The target is a short chain dehydrogenase from Streptomyces.

Target sequence: MFHCCRAVFPQMKRQNYGRILSFSSMSWRGNFGQVNYAAAKAGVVGMARTIALEGAPHGVTSNAIAPGLISTPMLSSMNDAARDKLASRVPMGHIGDPTDIAEAAAYLCSEAARYVTGVVLDVDGGISIGSALR

Starting binder sequence: GKEELDRMRDALKSIIKNAKSPKDLVRYYREAFGEDAKYFEMQVSFIKIEYEGLPNAEKRFLAHLKFILKLMILTLEKLRARA

Folding the sequences together gives this model.
């Protein structure tokens, strides 16, 4: 998707069709991670929106996904208690799956998303707007 | 088309298998995708910031980049199914 969306921008202009998708940082860093996460997210937003404006006359869209807590091999290796504790911070009550991200990405890269551009889509079970207390 | 999606997927799988450092991963990506890798490299620079000062930063950074490539593979599979 970096690639699908970057990627072939000159070719996208010639075809009058293209999808550019960026993956924002999925950093989980405790207290210190928020500064780095905010900087990375701001950079992705600026890049995605600029590319969206440049691509719009040519039928090219540019969007970003910001994943929340997603099951990775590292998270899968954690004991159940540690995973449950992380999951309790998510308003939806569970850690997401990579396929949750891939489905959102596939939509944004599809023909159906032709009017969606310049958006940063949080796919995070609500964690970015509030942590759940359980 | 589907052939292009398959070529991209296979290239991403090869990069994940062979990369032993973030620098190698970016180099392999650039070799596979040419001029079009510049957007990926910009994203990598933002992701690198997240790991500055952490223990095992390079290993964690590499794992993060590999996870992004795996998300790309899953996305290509979902797109292929929609085609």
């Amino acid at each position: 998707m970096f690639h699908c969306c970057r990627a072939v921008f000159p070719q996208m202009k010639r075809q009058n069709y293209g999808r550019i998708l960026s993956f924002s940082s999925m950093s989980w860093r405790g207290n210190f991670g928020q500064v780095n996460y905010a900087a990375a997210k701001a950079g992705v937003v600026g890049m995605a929106r600029t590319i969206a404006l440049e691509g719009a006359p040519h039928g090219v869209t540019s969007n970003a996904i910001a994943p929340g807590l997603i099951s990775t091999p590292m998270l899968s290796s954690m004991n159940d208690a540690a995973r449950d504790k992380l999951a309790s911070r998510v308003p939806m009550g569970h850690i997401g799956d990579p396929t949750d991200i891939a489905e959102a990405a596939a939509y944004l890269c599809s023909e159906a998303a032709r009017y969606v551009t310049g958006v940063v889509l949080d796919v995070d079970g609500g964690i970015s707007i509030g942590s759940a207390l359980r | 088309g589907k052939e292009e999606l398959d070529r991209m997927r296979d290239a991403l799988k090869s990069i994940i298998k062979n990369a032993k450092s973030p620098k190698d991963l970016v180099r392999y990506y650039r070799e596979a995708f040419g001029e079009d890798a510049k957007y990926f490299e910009m994203q990598v620079s933002f992701i690198k910031i997240e790991y500055e000062g952490l223990p095992n930063a390079e290993k964690r950074f590499l794992a993060h980049l590999k996870f992004i490539l795996k998300l790309m593979i899953l996305t290509l599979e979902k797109l292929r199914a929609r085609a």

All structures and binding changes described here are computed predictions, not measurements.

## Variant 1: E50L

With E50L, computed binding stays about level. The binder's E50, in helix 3, hydrogen-bonds to target S25 and the backbone of S27. Leucine cannot make these bonds and instead packs against target S25, F32 and A40, which may compensate. The starting sequence remains the working design.

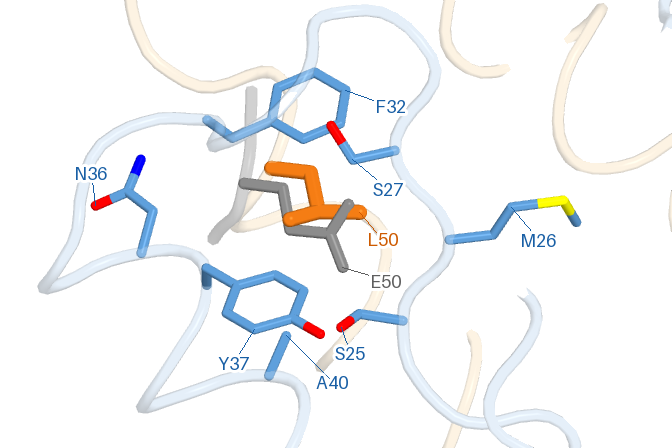
E50L near target S25, S27, F32 and A40, with the old side chain gray, the new one orange and target residues blue. In every panel, a dashed line is a polar contact in that particular model; some don't hold up in repeat predictions, and the text doesn't count them.

## Variant 2: Q43R

Q43R is predicted to weaken binding. Glutamine in helix 3 hydrogen-bonds to target S22 and lies against M47. Arginine still touches both, but its hydrogen bond goes to the backbone of target L21. A longer, charged side chain probably suits this largely uncharged site less well, and Q43 stays.

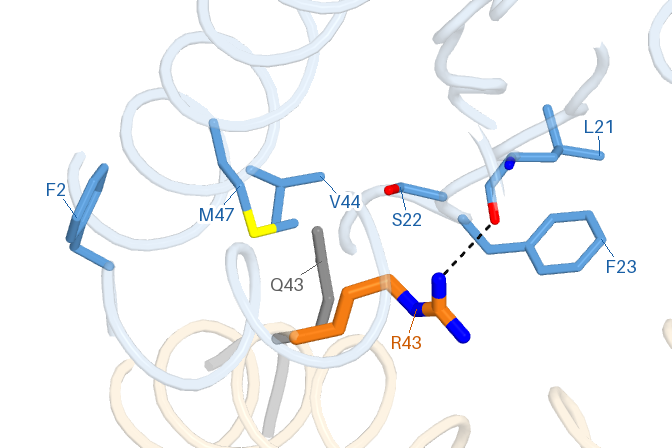
Q43R with target L21, S22 and M47.

## Variant 3: L74T

Computed binding goes down with L74T. Leucine in helix 4 rests on target P98, whereas the shorter, more polar threonine meets T99 and A102 as the binder shifts. Binder E50 also trades its bond to target S25 for a salt bridge with K41. Losing the nonpolar cover over the proline is a plausible cost, and leucine is retained.

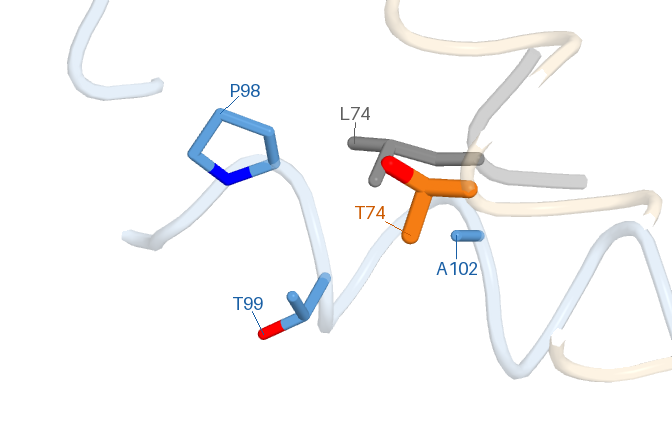
L74T with target P98, T99 and A102.

## Variant 4: E50Y

E50Y leaves predicted binding essentially unchanged. Tyrosine gives up the glutamate's hydrogen bonds and lies against target R29 and N36, while binder I49 stops packing on N36. Since leucine is tolerated too, the original bonds appear dispensable. The working design keeps E50.

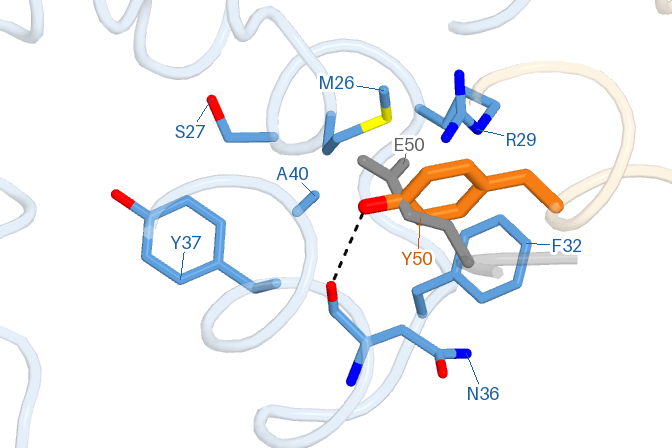
E50Y with target S27, R29 and N36.

## Variant 5: F46P/L54Q/E58D/A83Q

For F46P/L54Q/E58D/A83Q, computed binding is about the same. Of these binder positions, only 46 has steady target contact: phenylalanine covers G43 and V44, while proline touches A40. Proline usually disrupts a helix, but the binder shifts and gains hydrogen bonds from its E4 and D36, perhaps offsetting any cost. None of the substitutions is kept.

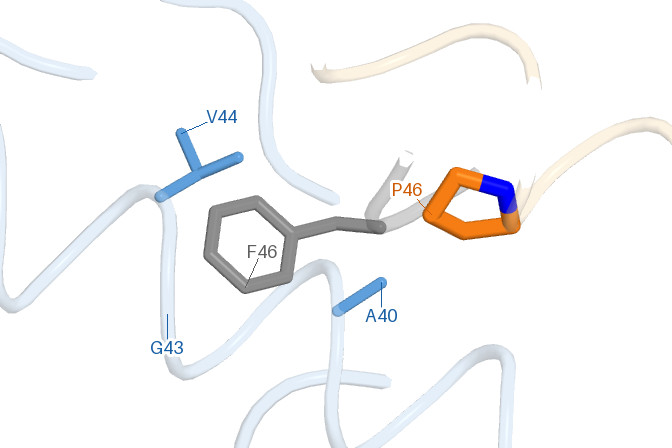
F46P with target A40, G43 and V44.

## Variant 6: F40I

F40I makes no appreciable difference to predicted binding. The phenylalanine only grazes target F2, and isoleucine has no lasting contact, so there seems little to lose. Binder R60 comes near the like-charged target R29 without an evident net penalty. The working design is unchanged.

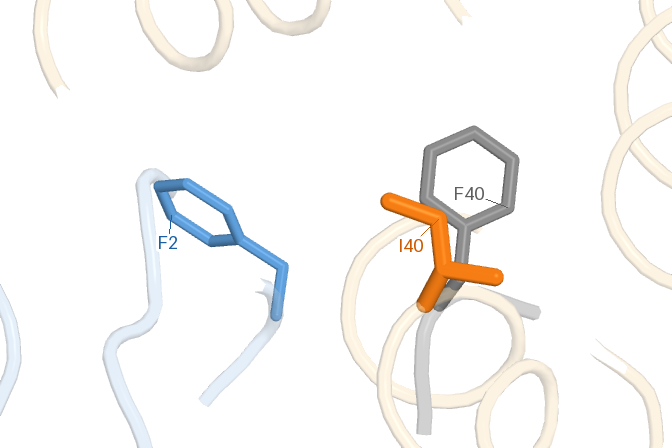
F40I beside target F2.

## Variant 7: E35A/E50Q/K78R/R82F

The E35A/E50Q/K78R/R82F variant is expected to be a weaker binder. On the binder, position 35 makes no steady contact, Q50 exchanges the bonds to target S25 and S27 for one to K41, and R78 preserves the salt bridge to target E103. The new F82 packs on target A106 and S110. These contacts single out no cause, and the set is dropped.

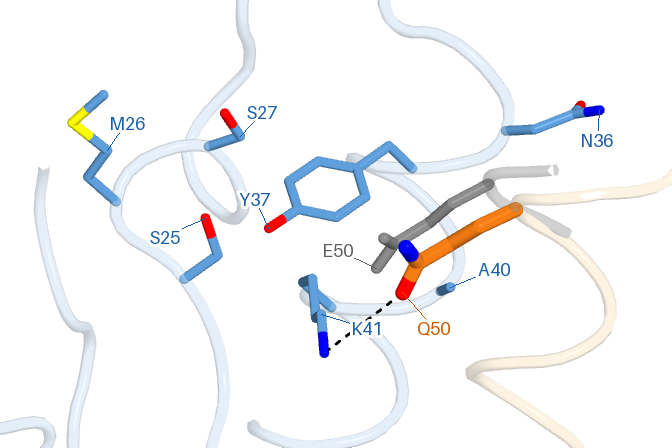
E50Q with target S25, S27, Y37 and K41.

## Variant 8: H64F

Predicted binding holds steady with H64F. Histidine in helix 4 packs against target S25, and phenylalanine does likewise while also reaching M26. A more hydrophobic ring seems to offer little here, so the substitution is not adopted.

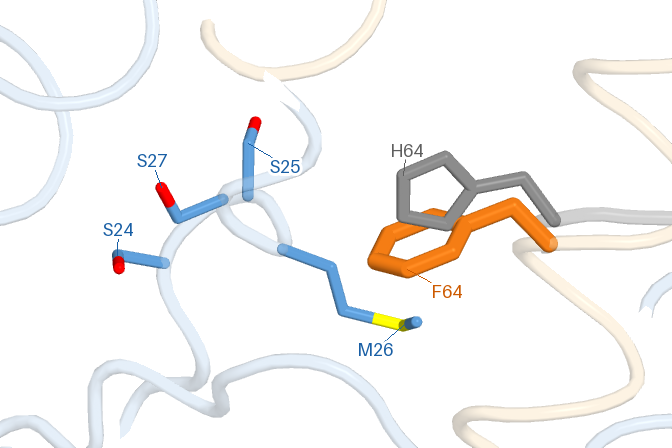
H64F with target S25 and M26.

## Variant 9: D36E/I49L/L71W/L76A

D36E/I49L/L71W/L76A gives weaker predicted binding. Binder E36 retains the salt bridge to target R6 but leaves A7 and V8, and binder L49 loses the backbone hydrogen bond to target N36. Tryptophan keeps L71's contacts with target F23, P98 and I101, adding P67 and a bond to the P98 backbone. Position 76 has no steady contact.

The helix 3 losses or the tryptophan's bulk could be responsible, but their effects cannot be separated. The set is discarded.

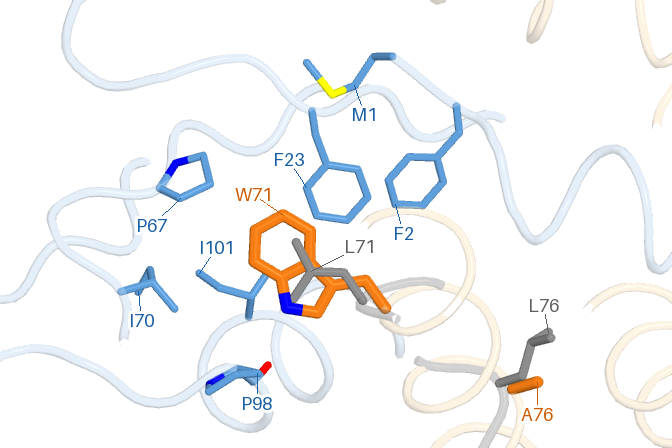
L71W and L76A with target F23, P67, P98 and I101.

## Variant 10: L74Y

With L74Y, computed binding hardly moves. Tyrosine packs on target P98 just as leucine does. Together with the threonine result, this suggests that covering the proline matters more than which large side chain does it. L74 remains.

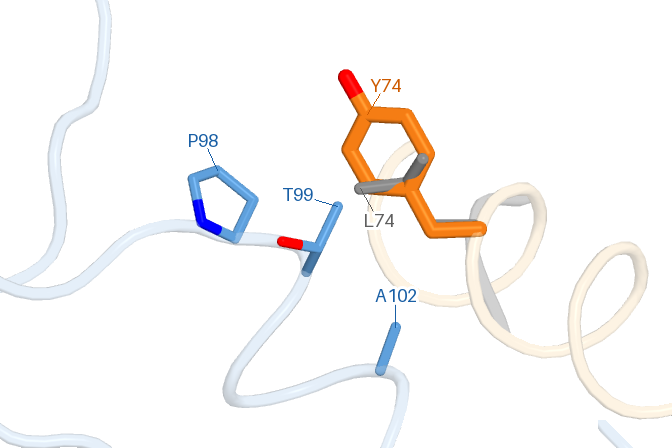
L74Y with target P98, T99 and A102.

## Variant 11: L71F

L71F is predicted to weaken binding. Leucine sits among target F23, P98 and I101. Phenylalanine leaves P98 for A102 and A105, the binder shifts, and its E50 and H64 lose interactions with target S25. The ring may be too bulky to fit without displacing helix 4, so touching more residues need not help. The working design keeps leucine.

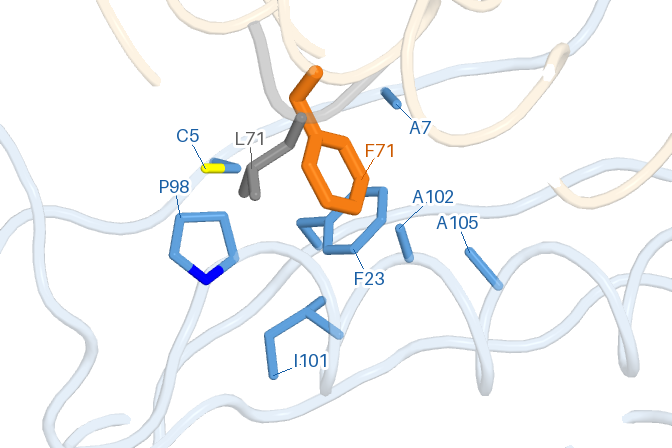
L71F with target F23, P98, I101, A102 and A105.

## Variant 12: H64E

Computed binding goes up with H64E. Where histidine lies against target S25, glutamate forms a salt bridge with target K41. The binder shifts so that its E50 also pairs with K41 and its L74 reaches target T99.

The E50 bridge also appears with L74T and L71F, both predicted to be weaker, so the new charge at 64 is the likelier source of the gain. H64E enters the working design.

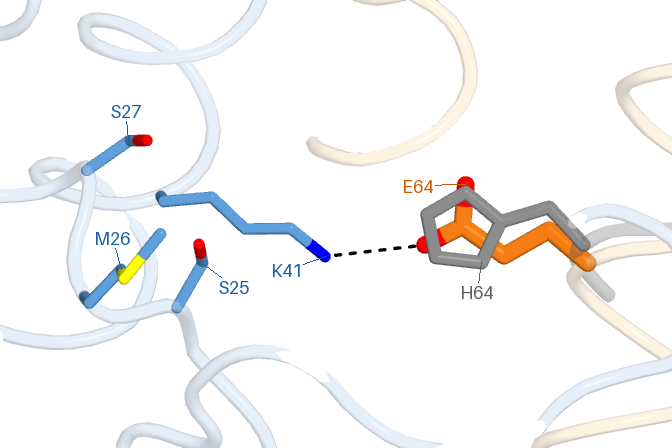
H64E with target S25 and K41.

## Variant 13: L79V

L79V has no clear effect on predicted binding. Leucine, late in helix 4, touches target A106 and C109, and the smaller valine reaches only A106. As the binder shifts, its T75 leaves A106 and its R82 pairs with target E103. These changes may balance, and L79 is retained.

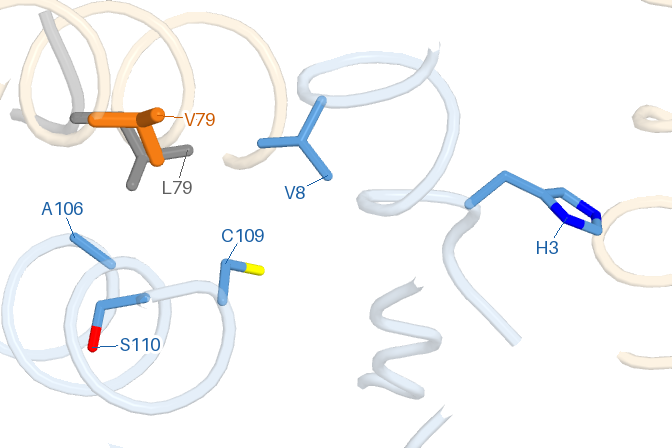
L79V with target A106 and C109.

## Variant 14: L71V

Computed binding is similar with L71V. Valine loses target P98 but stays against F23 and I101. Phenylalanine also loses P98, yet it displaces the binder, so this site seems to tolerate a smaller side chain more readily than a larger one. The working design still carries L71.

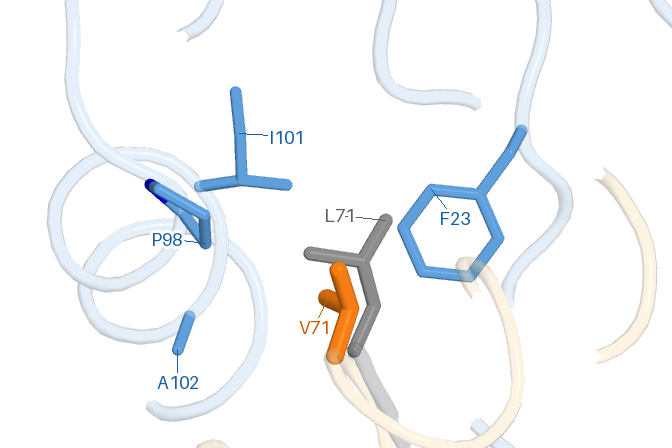
L71V with target F23, P98 and I101.

## Variant 15: E52T/T75V/K78Y/R82A

Predicted binding is much weaker for E52T/T75V/K78Y/R82A. Binder position 52 only brushes target N36, before and after. V75 keeps target A105 and gains A102 but loses F2 and A106. Tyrosine at 78 cannot make lysine's salt bridge to target E103, and alanine at 82 loses arginine's light contacts.

The binder shifts, and having neither positive charge near E103 may contribute, though no substitution is isolated. All are rejected.

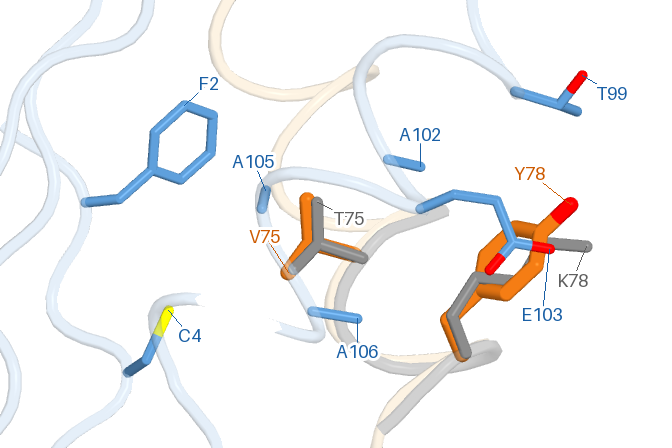
T75V and K78Y with target F2, A102, E103, A105 and A106.

## Variant 16: E52N/E64Q/L74R/R82H

E52N/E64Q/L74R/R82H sends computed binding sharply down. Neutral glutamine at 64 loses the salt bridge to target K41, and arginine at 74 only skims target P98 and T99, where leucine packs. The binder's contacts from 52 and 82 are faint to begin with. Losing the charge pair and the nonpolar packing together would fit the earlier results, but their shares are unknown. The working design stands.

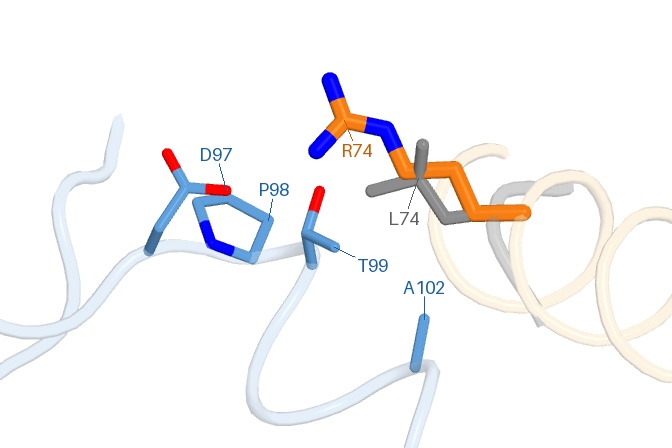
L74R with target D97, P98, T99 and A102.

## Variant 17: E4A/D36P/I68F/L71F

E4A/D36P/I68F/L71F is expected to bind more weakly. Binder position 4 has no steady contact, proline at 36 gives up target R6, and F68 gains packing on target M1 and F23. F71 again leaves target P98, the binder shifts, and its E64 loses the bridge to K41. This agrees with L71F alone, although the other substitutions may contribute. None is carried forward.

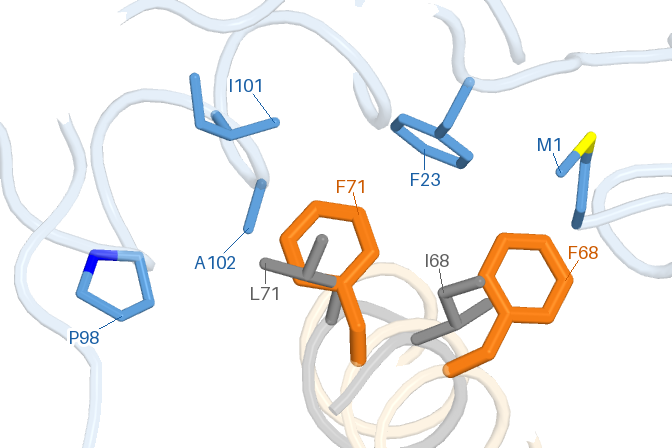
L71F and I68F with target M1, F23, P98, I101 and A102.

## Variant 18: K78I

K78I is predicted to strengthen binding. Lysine packs on target A102 and E103 and forms a salt bridge with the latter. Isoleucine keeps the packing and adds A106, while a shift lets binder R82 take over the bridge.

That R82 bridge brings no net gain in L79V, so a compact nonpolar side chain against the target's alanines is probably what helps. K78I joins H64E in the working design.

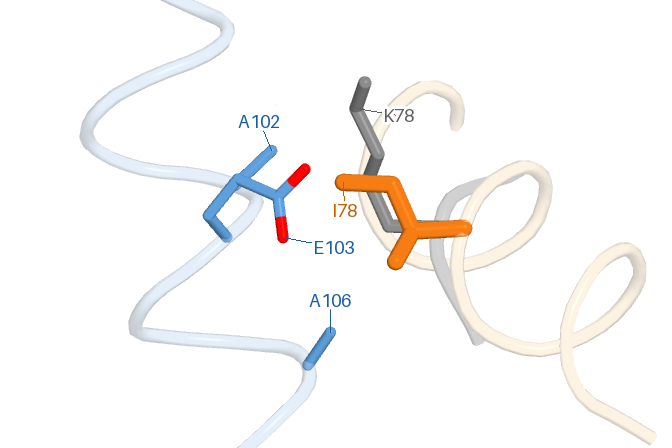
K78I with target A102, E103 and A106.

## Variant 19: K38I/F46L/K59E/K70Y

With K38I/F46L/K59E/K70Y, predicted binding is stronger. Binder positions 38 and 59 have no steady target contact in either form, and leucine at 46 covers target G43, V44 and M47 as phenylalanine does. Tyrosine at 70 packs on target P98, where lysine makes no lasting contact. Rings stack well on proline, making this an attractive explanation, but K70Y is never tested alone. The whole set is kept.

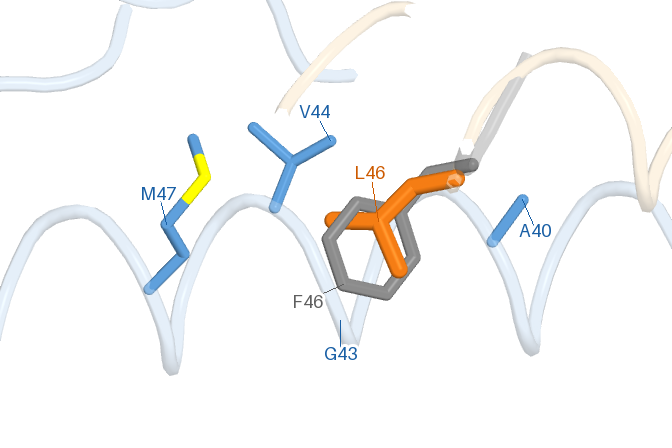
F46L with target G43, V44 and M47.

## The final design

The best design carries K38I/F46L/K59E/H64E/K70Y/K78I. Its predicted binding is much stronger than the starting design's, and its interface is modelled with confidence.

Final sequence: GKEELDRMRDALKSIIKNAKSPKDLVRYYREAFGEDAIYFEMQVSLIKIEYEGLPNAEERFLAELKFILYLMILTLEILRARA

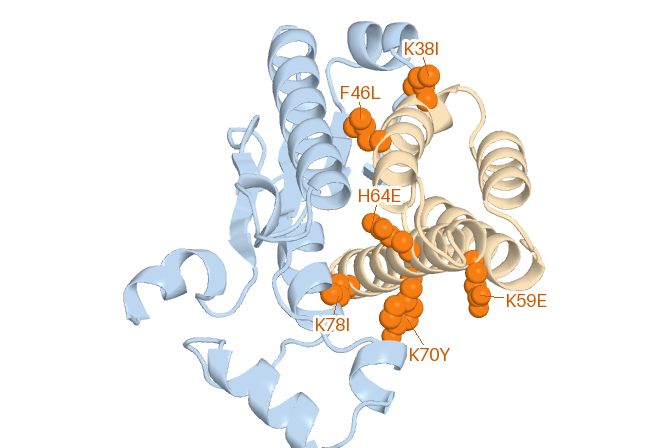
The final complex, with the target pale blue, the binder pale orange and side chains that differ from the start as orange spheres.

## What this target wants

The predictions favor a largely nonpolar face on binder helix 4. Position 71 suits leucine or valine against target F23 and I101, and position 74 suits leucine or tyrosine over target P98. Binder F67 and Y70 also pack on that proline. At 78, isoleucine against target A102 and A106 is preferred to lysine, with binder R82 available to pair with target E103.

The clearest charge preference is glutamate at binder position 64, facing target K41. Binder E50 shares that lysine in the final model, although leucine and tyrosine are tolerated at 50 in the starting design. Elsewhere in helix 3, glutamine is favored over arginine at 43, beside target S22 and F23. Binder M42 and L46 cover target M47, and binder D36 hydrogen-bonds to the backbone of target A7 and V8.

The predictions argue against phenylalanine at 71, threonine at 74 and arginine at 43. Tryptophan at 71, arginine at 74, glutamine at 64 and removing the positive charges at both 78 and 82 also deserve caution, though that evidence comes only from combined substitutions.